Substitutions at the interface of a nanobody with the general stress protein CsbD

The surface covered by the binder consisted of a stretch of helix, the loop following it, and patches from the C-terminal part of the target chain. The target was the general stress protein CsbD from Betaproteobacteria, possibly a single domain of it, and the binder was a 126-residue nanobody. All structures and effects on binding described here were computational predictions, and none was measured.

Target sequence: MTWDTIQGNWPHLTGQAKFRWDMLSGADLRSVAGDRGELSARIQERYGVSPEEAHAQVQNWEDSAHSSWLY

Starting nanobody: QVQLVESGGGLVQAGGSLRLSCAVSGRTSGISAYGWFRQAPGKEREFVAGILVSNDFTYVADSAKGRFTISRDNAKNSVYLQMDSLKPEDTALYYCAARRPGALGDGDYASLFAYWGQGTQVTVSS

Backbone model:
Amino acid sequence: MTWDTIQGNWPHLTGQAKFRWDMLSGADLRSVAGDRGELSARIQERYGVSPEEAHAQVQNWEDSAHSSWLY
Amino acid sequence: QVQLVESGGGLVQAGGSLRLSCAVSGRTSGISAYGWFRQAPGKEREFVAGILVSNDFTYVADSAKGRFTISRDNAKNSVYLQMDSLKPEDTALYYCAARRPGALGDGDYASLFAYWGQGTQVTVSS
Repeated sequence: MTWDTIQGNWPHLTGQAKFRWDMLSGADLRSVAGDRGELSARIQERYGVSPEEAHAQVQNWEDSAHSSWLY
Repeated sequence: QVQLVESGGGLVQAGGSLRLSCAVSGRTSGISAYGWFRQAPGKEREFVAGILVSNDFTYVADSAKGRFTISRDNAKNSVYLQMDSLKPEDTALYYCAARRPGALGDGDYASLFAYWGQGTQVTVSS
């Protein structure tokens, strides 16, 4: 999936995000609201990692994201 | 320290069903998720299904979606994998795994999991 598709379907994808990043709370995921930059920032904050590592995390997740996650 | 012991594997004909069980013991407080993985000979280990402890969200890999179901029984400290409509390509050693919060993976779901069982063999004949 592209990030445009991820953002447009965000409420259906928060379980997948929680499965990948279990330090993100439900409130964190709601505040992200499908924004790629906000997701990266929240990962940096909760995991204490560099912006570069957080970007790699988000890119890998986007590359793994599949339309079957929406069912 | 968490111990995971799988059972329920065996030989089954294509189209058949099996239910795998994973008995969980030790310090289970703080476990955030359980998963099932499998590895066929000569292939890389692959994620099959996972379940979040906090809300029972489940995720099943595309290769198994619609055929396999992960579930938990908290009273029995057990995790299950119901496998229906089995195919010969499902033949593999199946592992139960558990994770605690805070693991940061490297793109492989297996890297999120710290505790692993010994595995149970599933063989599906045509």

Residues are numbered sequentially along each chain, without an antibody numbering scheme. Each variant was made from the working design, the best one up to that point, and compared with it.

1. The substitution L52->W in CDR2 was computed to be strongly negative for binding. The leucine had rested against target K18 and F19, whereas with tryptophan no reliable complex could be modelled. The indole was probably too large for the space beside these residues. The starting sequence remained the working design.

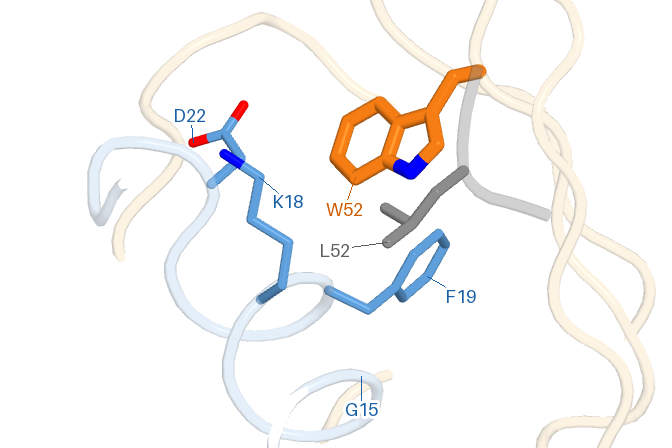
L52->W near target G15, K18, F19 and D22, with the old side chain in gray, the new one in orange and target residues in blue. Here and below, any dashes link polar atoms that lie close in one sampled model; a bond that most other predictions lack is treated as absent in the text.

2. With Y59->R in CDR2, predicted affinity was severely compromised. The tyrosine had lain against target Q16, F19 and W69 and formed a hydrogen bond to W69. The arginine variant had no dependable binding geometry and was discarded. A long, charged side chain was presumably ill suited to this largely aromatic patch.

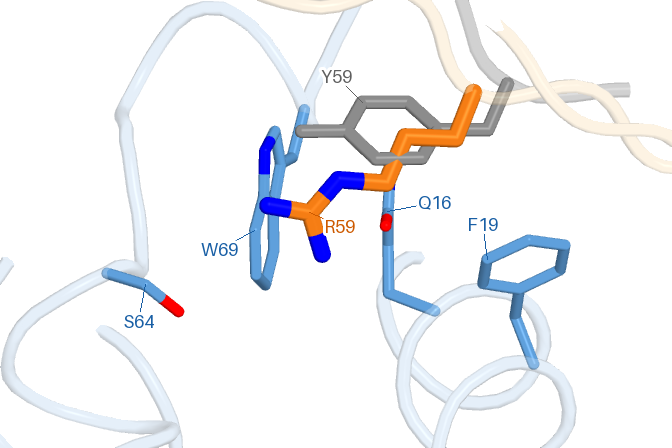
Y59->R with target Q16, F19, S64 and W69.

3. For L52->F, the predicted consequence for complex formation was a large loss. Again the leucine's fit against target K18 and F19 gave way to an uncertain placement of the binder. Phenylalanine is hydrophobic like leucine, so this result and the tryptophan one suggested a limit on size or shape. Leucine was kept.

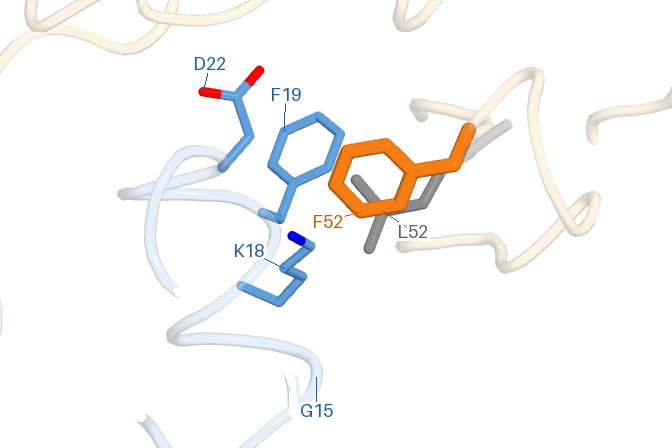
L52->F beside target G15, K18, F19 and D22.

4. The CDR3 substitutions P101->R, G102->R, A103->R and Y109->E together were computed to be highly unfavorable for binding. Binder P101 and A103 had only grazed the target, but the G102 backbone had hydrogen-bonded to target D22, and Y109 had contacted target F19. No credible complex emerged, and the set was dropped. Crowding by the arginines or a charge beside F19 might have been responsible, but the effects could not be separated.

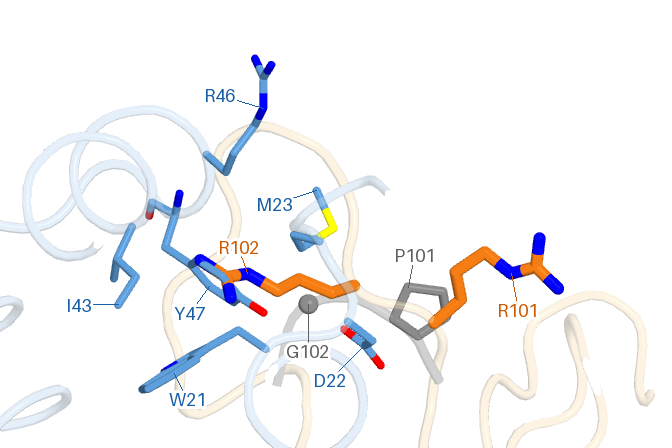
G102->R and P101->R, superimposed on the earlier design's pose, near target W21, D22, M23 and Y47.

5. L104->I in CDR3 compromised predicted affinity. The leucine had lain against target Y47, E53 and Q57. Isoleucine instead contacted target V49 and made a backbone hydrogen bond to target R20, while the bond from the binder's G105 backbone to target Q57 disappeared. Branching closer to the backbone seemed to have reseated the loop less favorably, and leucine was retained.

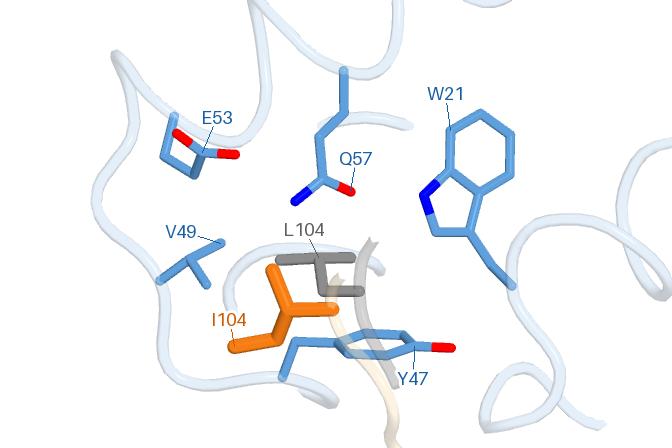
L104->I among target W21, Y47, V49, E53 and Q57.

6. Y59->T brought a predicted gain in complex formation. Threonine gave up the tyrosine's contacts with target W69, but still touched target F19 and formed a hydrogen bond to target Q16. Elsewhere, binder F57 reached F19, and binder R99 bonded to the backbone of target R20. Unlike arginine, this small, neutral residue may have let its neighbors settle closer. The variant became the working design.

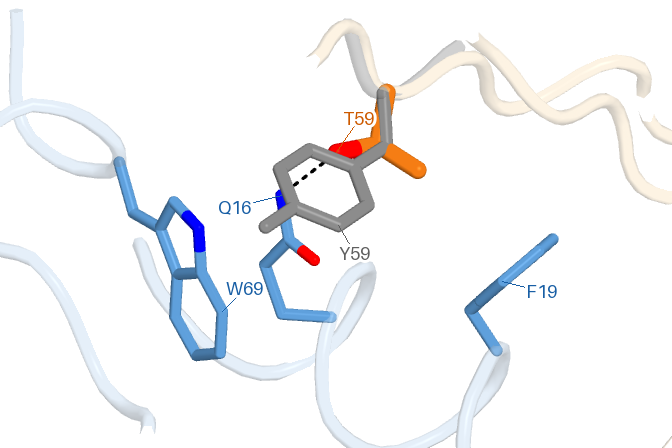
Y59->T with target Q16, F19 and W69.

7. Against the new working design, F57->L in CDR2 was computed to be strongly negative for binding. The phenylalanine had covered target G15, Q16 and F19, of which leucine reached only G15. The binder shifted, and its R99 lost both the bond to the target's R20 backbone and its packing against target D22. A flat ring probably suited the shallow helix surface left by a glycine, and phenylalanine stayed.

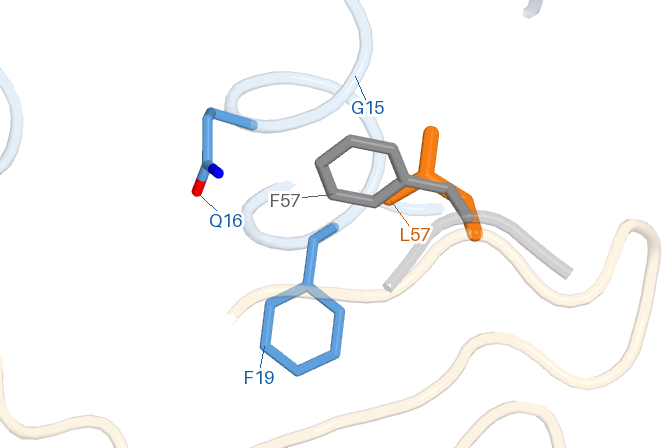
F57->L over target G15, Q16 and F19.

8. Predicted affinity was essentially unaltered by R100->L, A103->T, D106->F and Y109->L, all in CDR3. Binder positions 100 and 103 remained at the fringe, F106 found no stable partner, and L109 met target F19 as the tyrosine had. New contacts, from binder L104 to target V49 and from the binder's G107 backbone to target N60, brought no net benefit. Position 109 thus appeared to accept another hydrophobic residue, at least in this combination. The working design was unchanged.

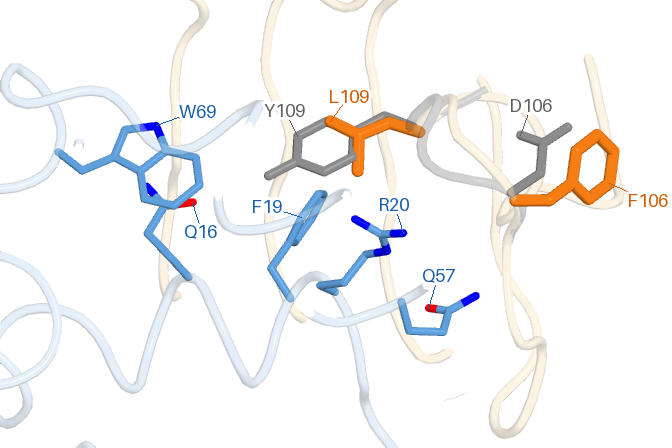
Y109->L and D106->F with target Q16, F19, R20, Q57 and W69.

9. Combining S32->T, I51->V, G102->A and L104->I gave a predicted loss in complex formation. In CDR1, threonine preserved the serine's hydrogen bond to target D22, and binder position 51 remained marginal. However, A102 lacked the glycine's backbone bond to D22, I104 lost the leucine's close fit with target Y47 and Q57, and binder R99 released the backbone of target R20. The isoleucine, already unfavorable alone in an earlier background, was a plausible contributor. None of the substitutions was kept.

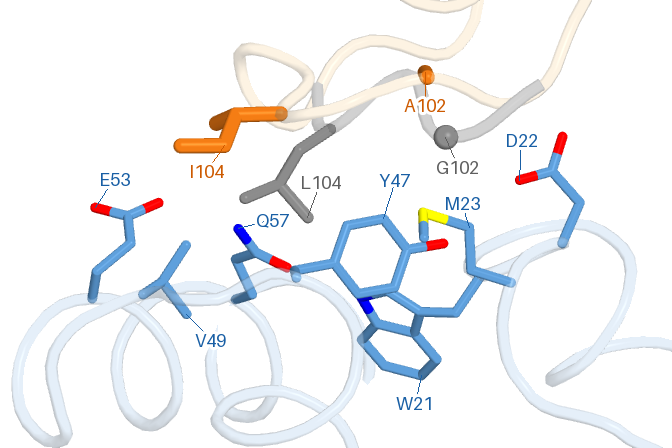
L104->I and G102->A near target D22, M23, Y47 and Q57.

10. G105->Y in CDR3 was computed to be positive for binding. The backbone hydrogen bond to target Q57 survived, and the new ring lay against target R20, a pairing that can offer both nonpolar and cation–π interactions. Binder Y109 also gained a hydrogen bond to R20, while R99 and P101 closed on target F19 and D22, respectively. These gains apparently outweighed the loss of binder F57's contact with F19 and of the bonds from binder D62 and R99 to target S68 and R20. The variant became the working design.

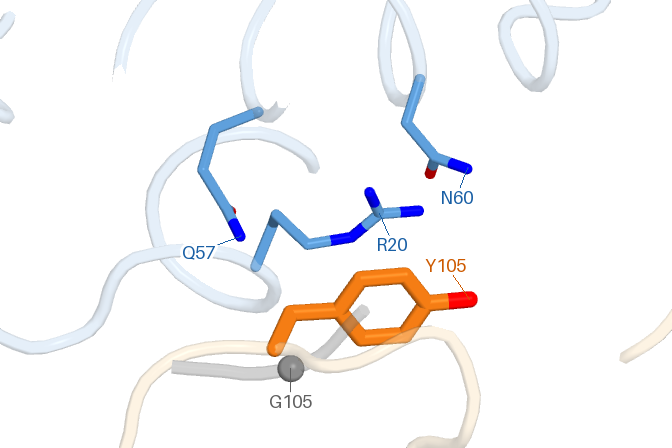
G105->Y beside target R20, Q57 and N60.

11. Predicted affinity improved with I31->V, G50->V, T59->Y and G107->K together. Binder V50 pressed against target F19, which glycine had scarcely reached, and the restored Y59 again met target Q16, F19 and W69, hydrogen-bonding to W69. Binder positions 31 and 107 had no lasting target contact before or after. The bond from binder D62 to target S68 returned, and binder S32 and R99 fitted against target D22, although the contacts just gained by R99, P101 and Y109 lapsed. Fuller enclosure of F19 was a plausible explanation, but no single substitution could be credited. The whole set entered the working design.

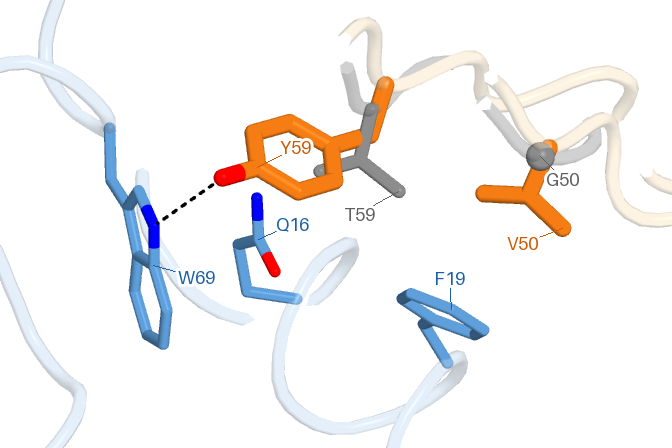
T59->Y and G50->V with target Q16, F19 and W69.

12. For Y105->A, a large loss in complex formation was predicted. Alanine still touched target R20 and kept the backbone bond to target Q57, but it could not reach target N60, which the tyrosine by now contacted. Together with the earlier gain over glycine, this suggested that the broad surface of the ring mattered. Tyrosine was retained.

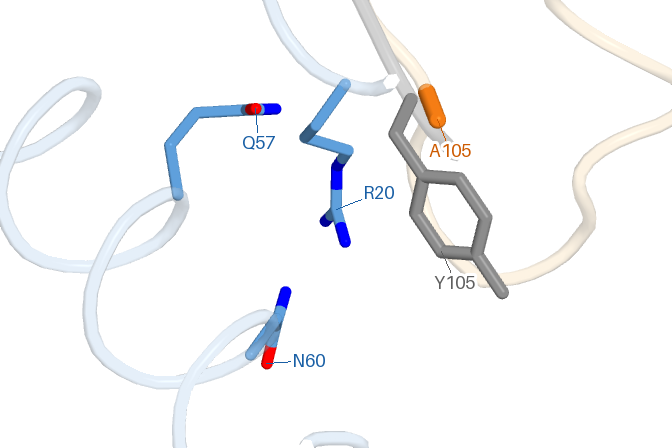
Y105->A with target R20, Q57 and N60.

13. The set P101->R, Y105->A, K107->G and Y109->E was computed to be very detrimental to binding. Binder R101 contacted target D22 and M23 and bonded to the D22 backbone, but brought its positive charge near target K18. Binder A105 again fell short of target N60, although the G107 backbone bonded to it. Binder E109 placed a carboxylate by target F19, and Y59 lost contact with that ring. Because the alanine alone had caused a large predicted loss, the cost of the new charges could not be judged. The set was rejected.

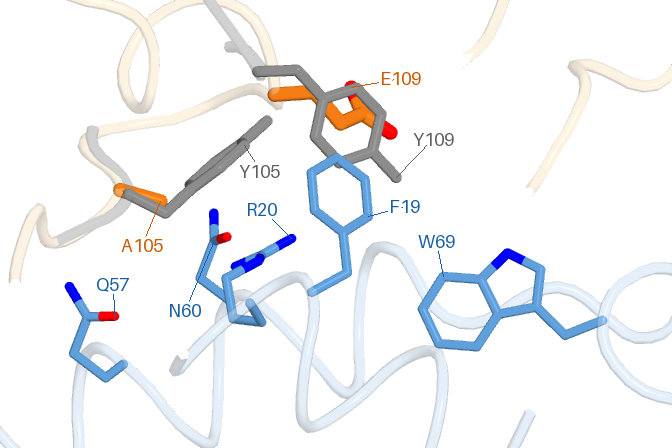
Y105->A and Y109->E near target F19, R20, Q57, N60 and W69.

14. S32->Y in CDR1 severely compromised predicted affinity. The serine had sat against target D22 and hydrogen-bonded to it, whereas the tyrosine variant could not be placed reliably on the target. Threonine had preserved that bond, so the site probably required its hydroxyl on a short side chain. Serine stayed.

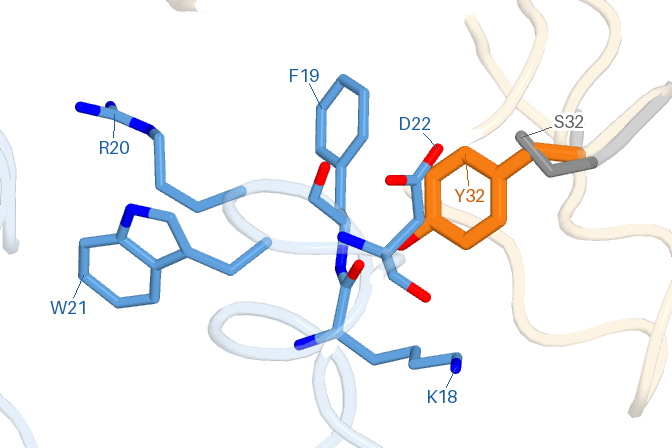
S32->Y, superimposed on the earlier design's pose, near target K18, F19, R20 and D22.

15. P101->K made no appreciable difference to predicted complex formation. Lysine lay along target D22 and M23, which proline had only brushed, but formed no salt bridge with the aspartate. The added contact evidently counted for little at this edge of the interface, and the working design kept proline.

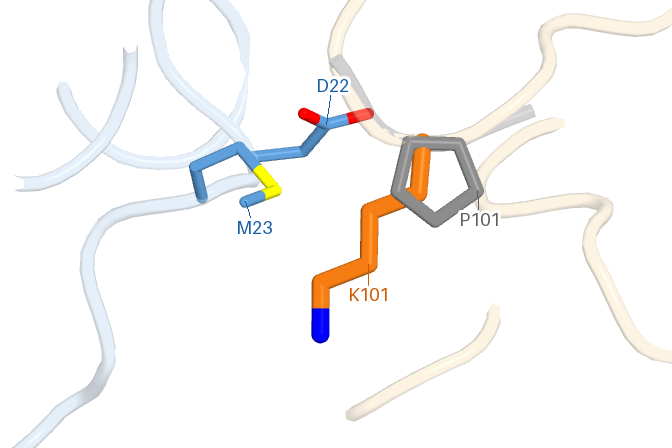
P101->K alongside target D22 and M23.

16. L104->Y was computed to be strongly negative for binding. Tyrosine kept the leucine's contact with target Q57 but lost target Y47. The backbone bond from binder Y105 to Q57 also broke, and binder L112 left target F19. As with isoleucine, a change of shape here seemed to disturb the neighboring loop, so leucine remained.

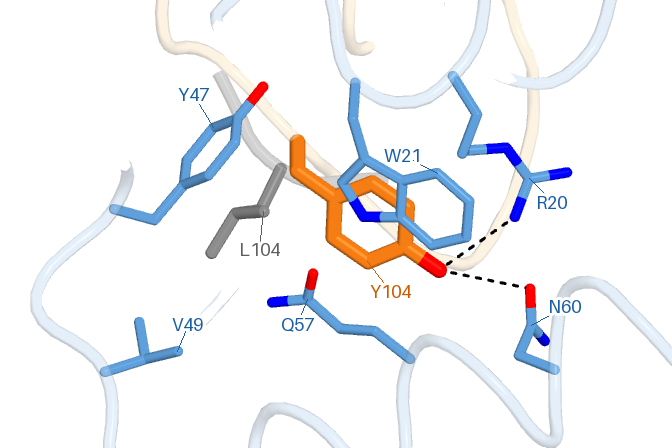
L104->Y among target R20, Y47, V49, Q57 and N60.

17. Predicted affinity was practically unaltered by R100->Q. Both side chains did no more than skim target D22, so the arginine's charge appeared to contribute little. This agreed with the neutral result for the earlier set containing R100->L, and the substitution was not adopted.

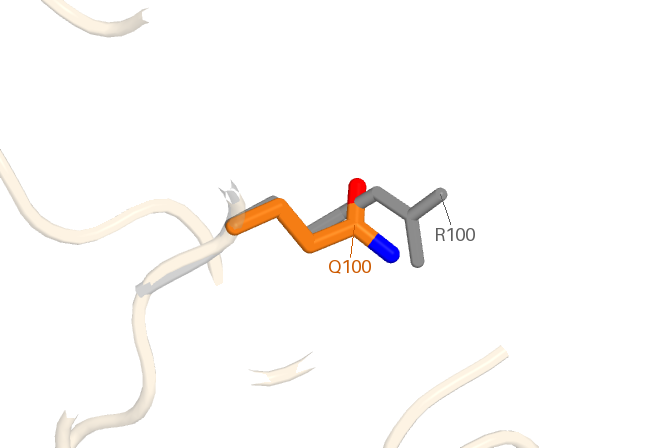
R100->Q, with no target residue close enough to be drawn.

18. With V50->R, a large loss in complex formation was predicted. The valine had rested against target F19, and the arginine variant yielded no trustworthy complex. A site that had accommodated glycine and valine probably lacked both the room and the polar partners for a long, charged side chain. Valine was kept.

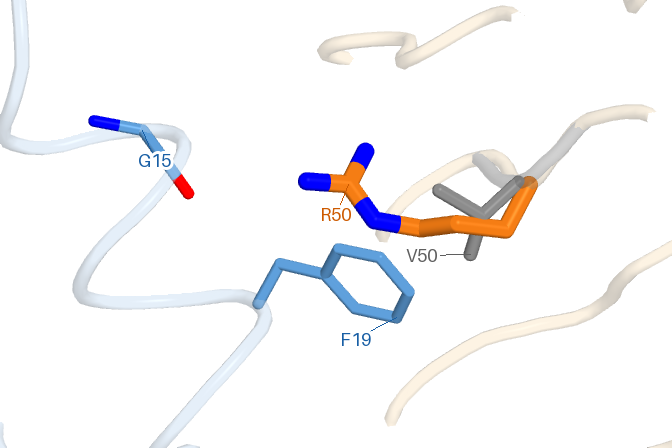
V50->R, superimposed on the earlier design's pose, near target G15 and F19.

The best design overall was variant 11, which was predicted to bind far better than the starting nanobody and had a confidently modelled interface. It carried I31->V, G50->V, G105->Y and G107->K, with position 59 back at its original tyrosine.

Final nanobody: QVQLVESGGGLVQAGGSLRLSCAVSGRTSGVSAYGWFRQAPGKEREFVAVILVSNDFTYVADSAKGRFTISRDNAKNSVYLQMDSLKPEDTALYYCAARRPGALYDKDYASLFAYWGQGTQVTVSS

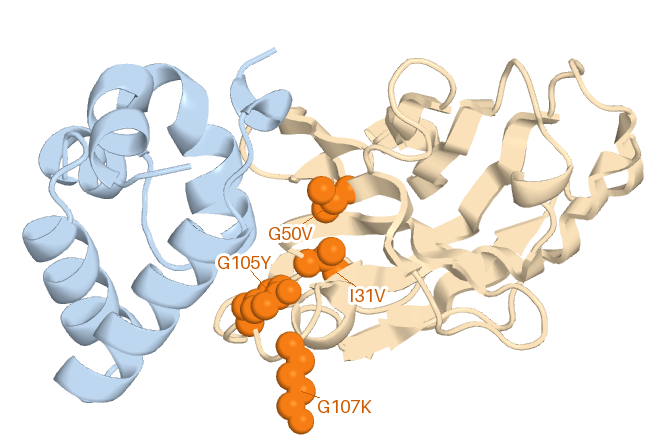
The whole final complex, with the target in pale blue, the binder in pale orange and side chains that differ from the start as orange spheres.

Taken together, the predictions favored a largely hydrophobic enclosure for target F19, formed by binder F47, V50, L52, Y59, Y109, L112 and F113. They preferred leucine at binder position 52, a phenylalanine ring at 57 over target G15 and Q16, and a neutral residue at 59, where threonine and tyrosine each served in a different background.

Around target D22, the favored design placed a small hydroxyl at binder position 32, a salt bridge from R99 and a backbone hydrogen bond from G102, while binder D62 and K65 bonded to target S68. In CDR3, the predictions called for leucine at 104 against target Y47 and Q57, and tyrosine at 105 across target R20 and N60. Binder positions 100 and 101 tolerated single polar substitutions without benefit. The changes to avoid, by these predictions, were aromatic residues at binder positions 32, 52 and 104, isoleucine at 104, arginine at 50 or 59, and removal of the ring at 57 or 105.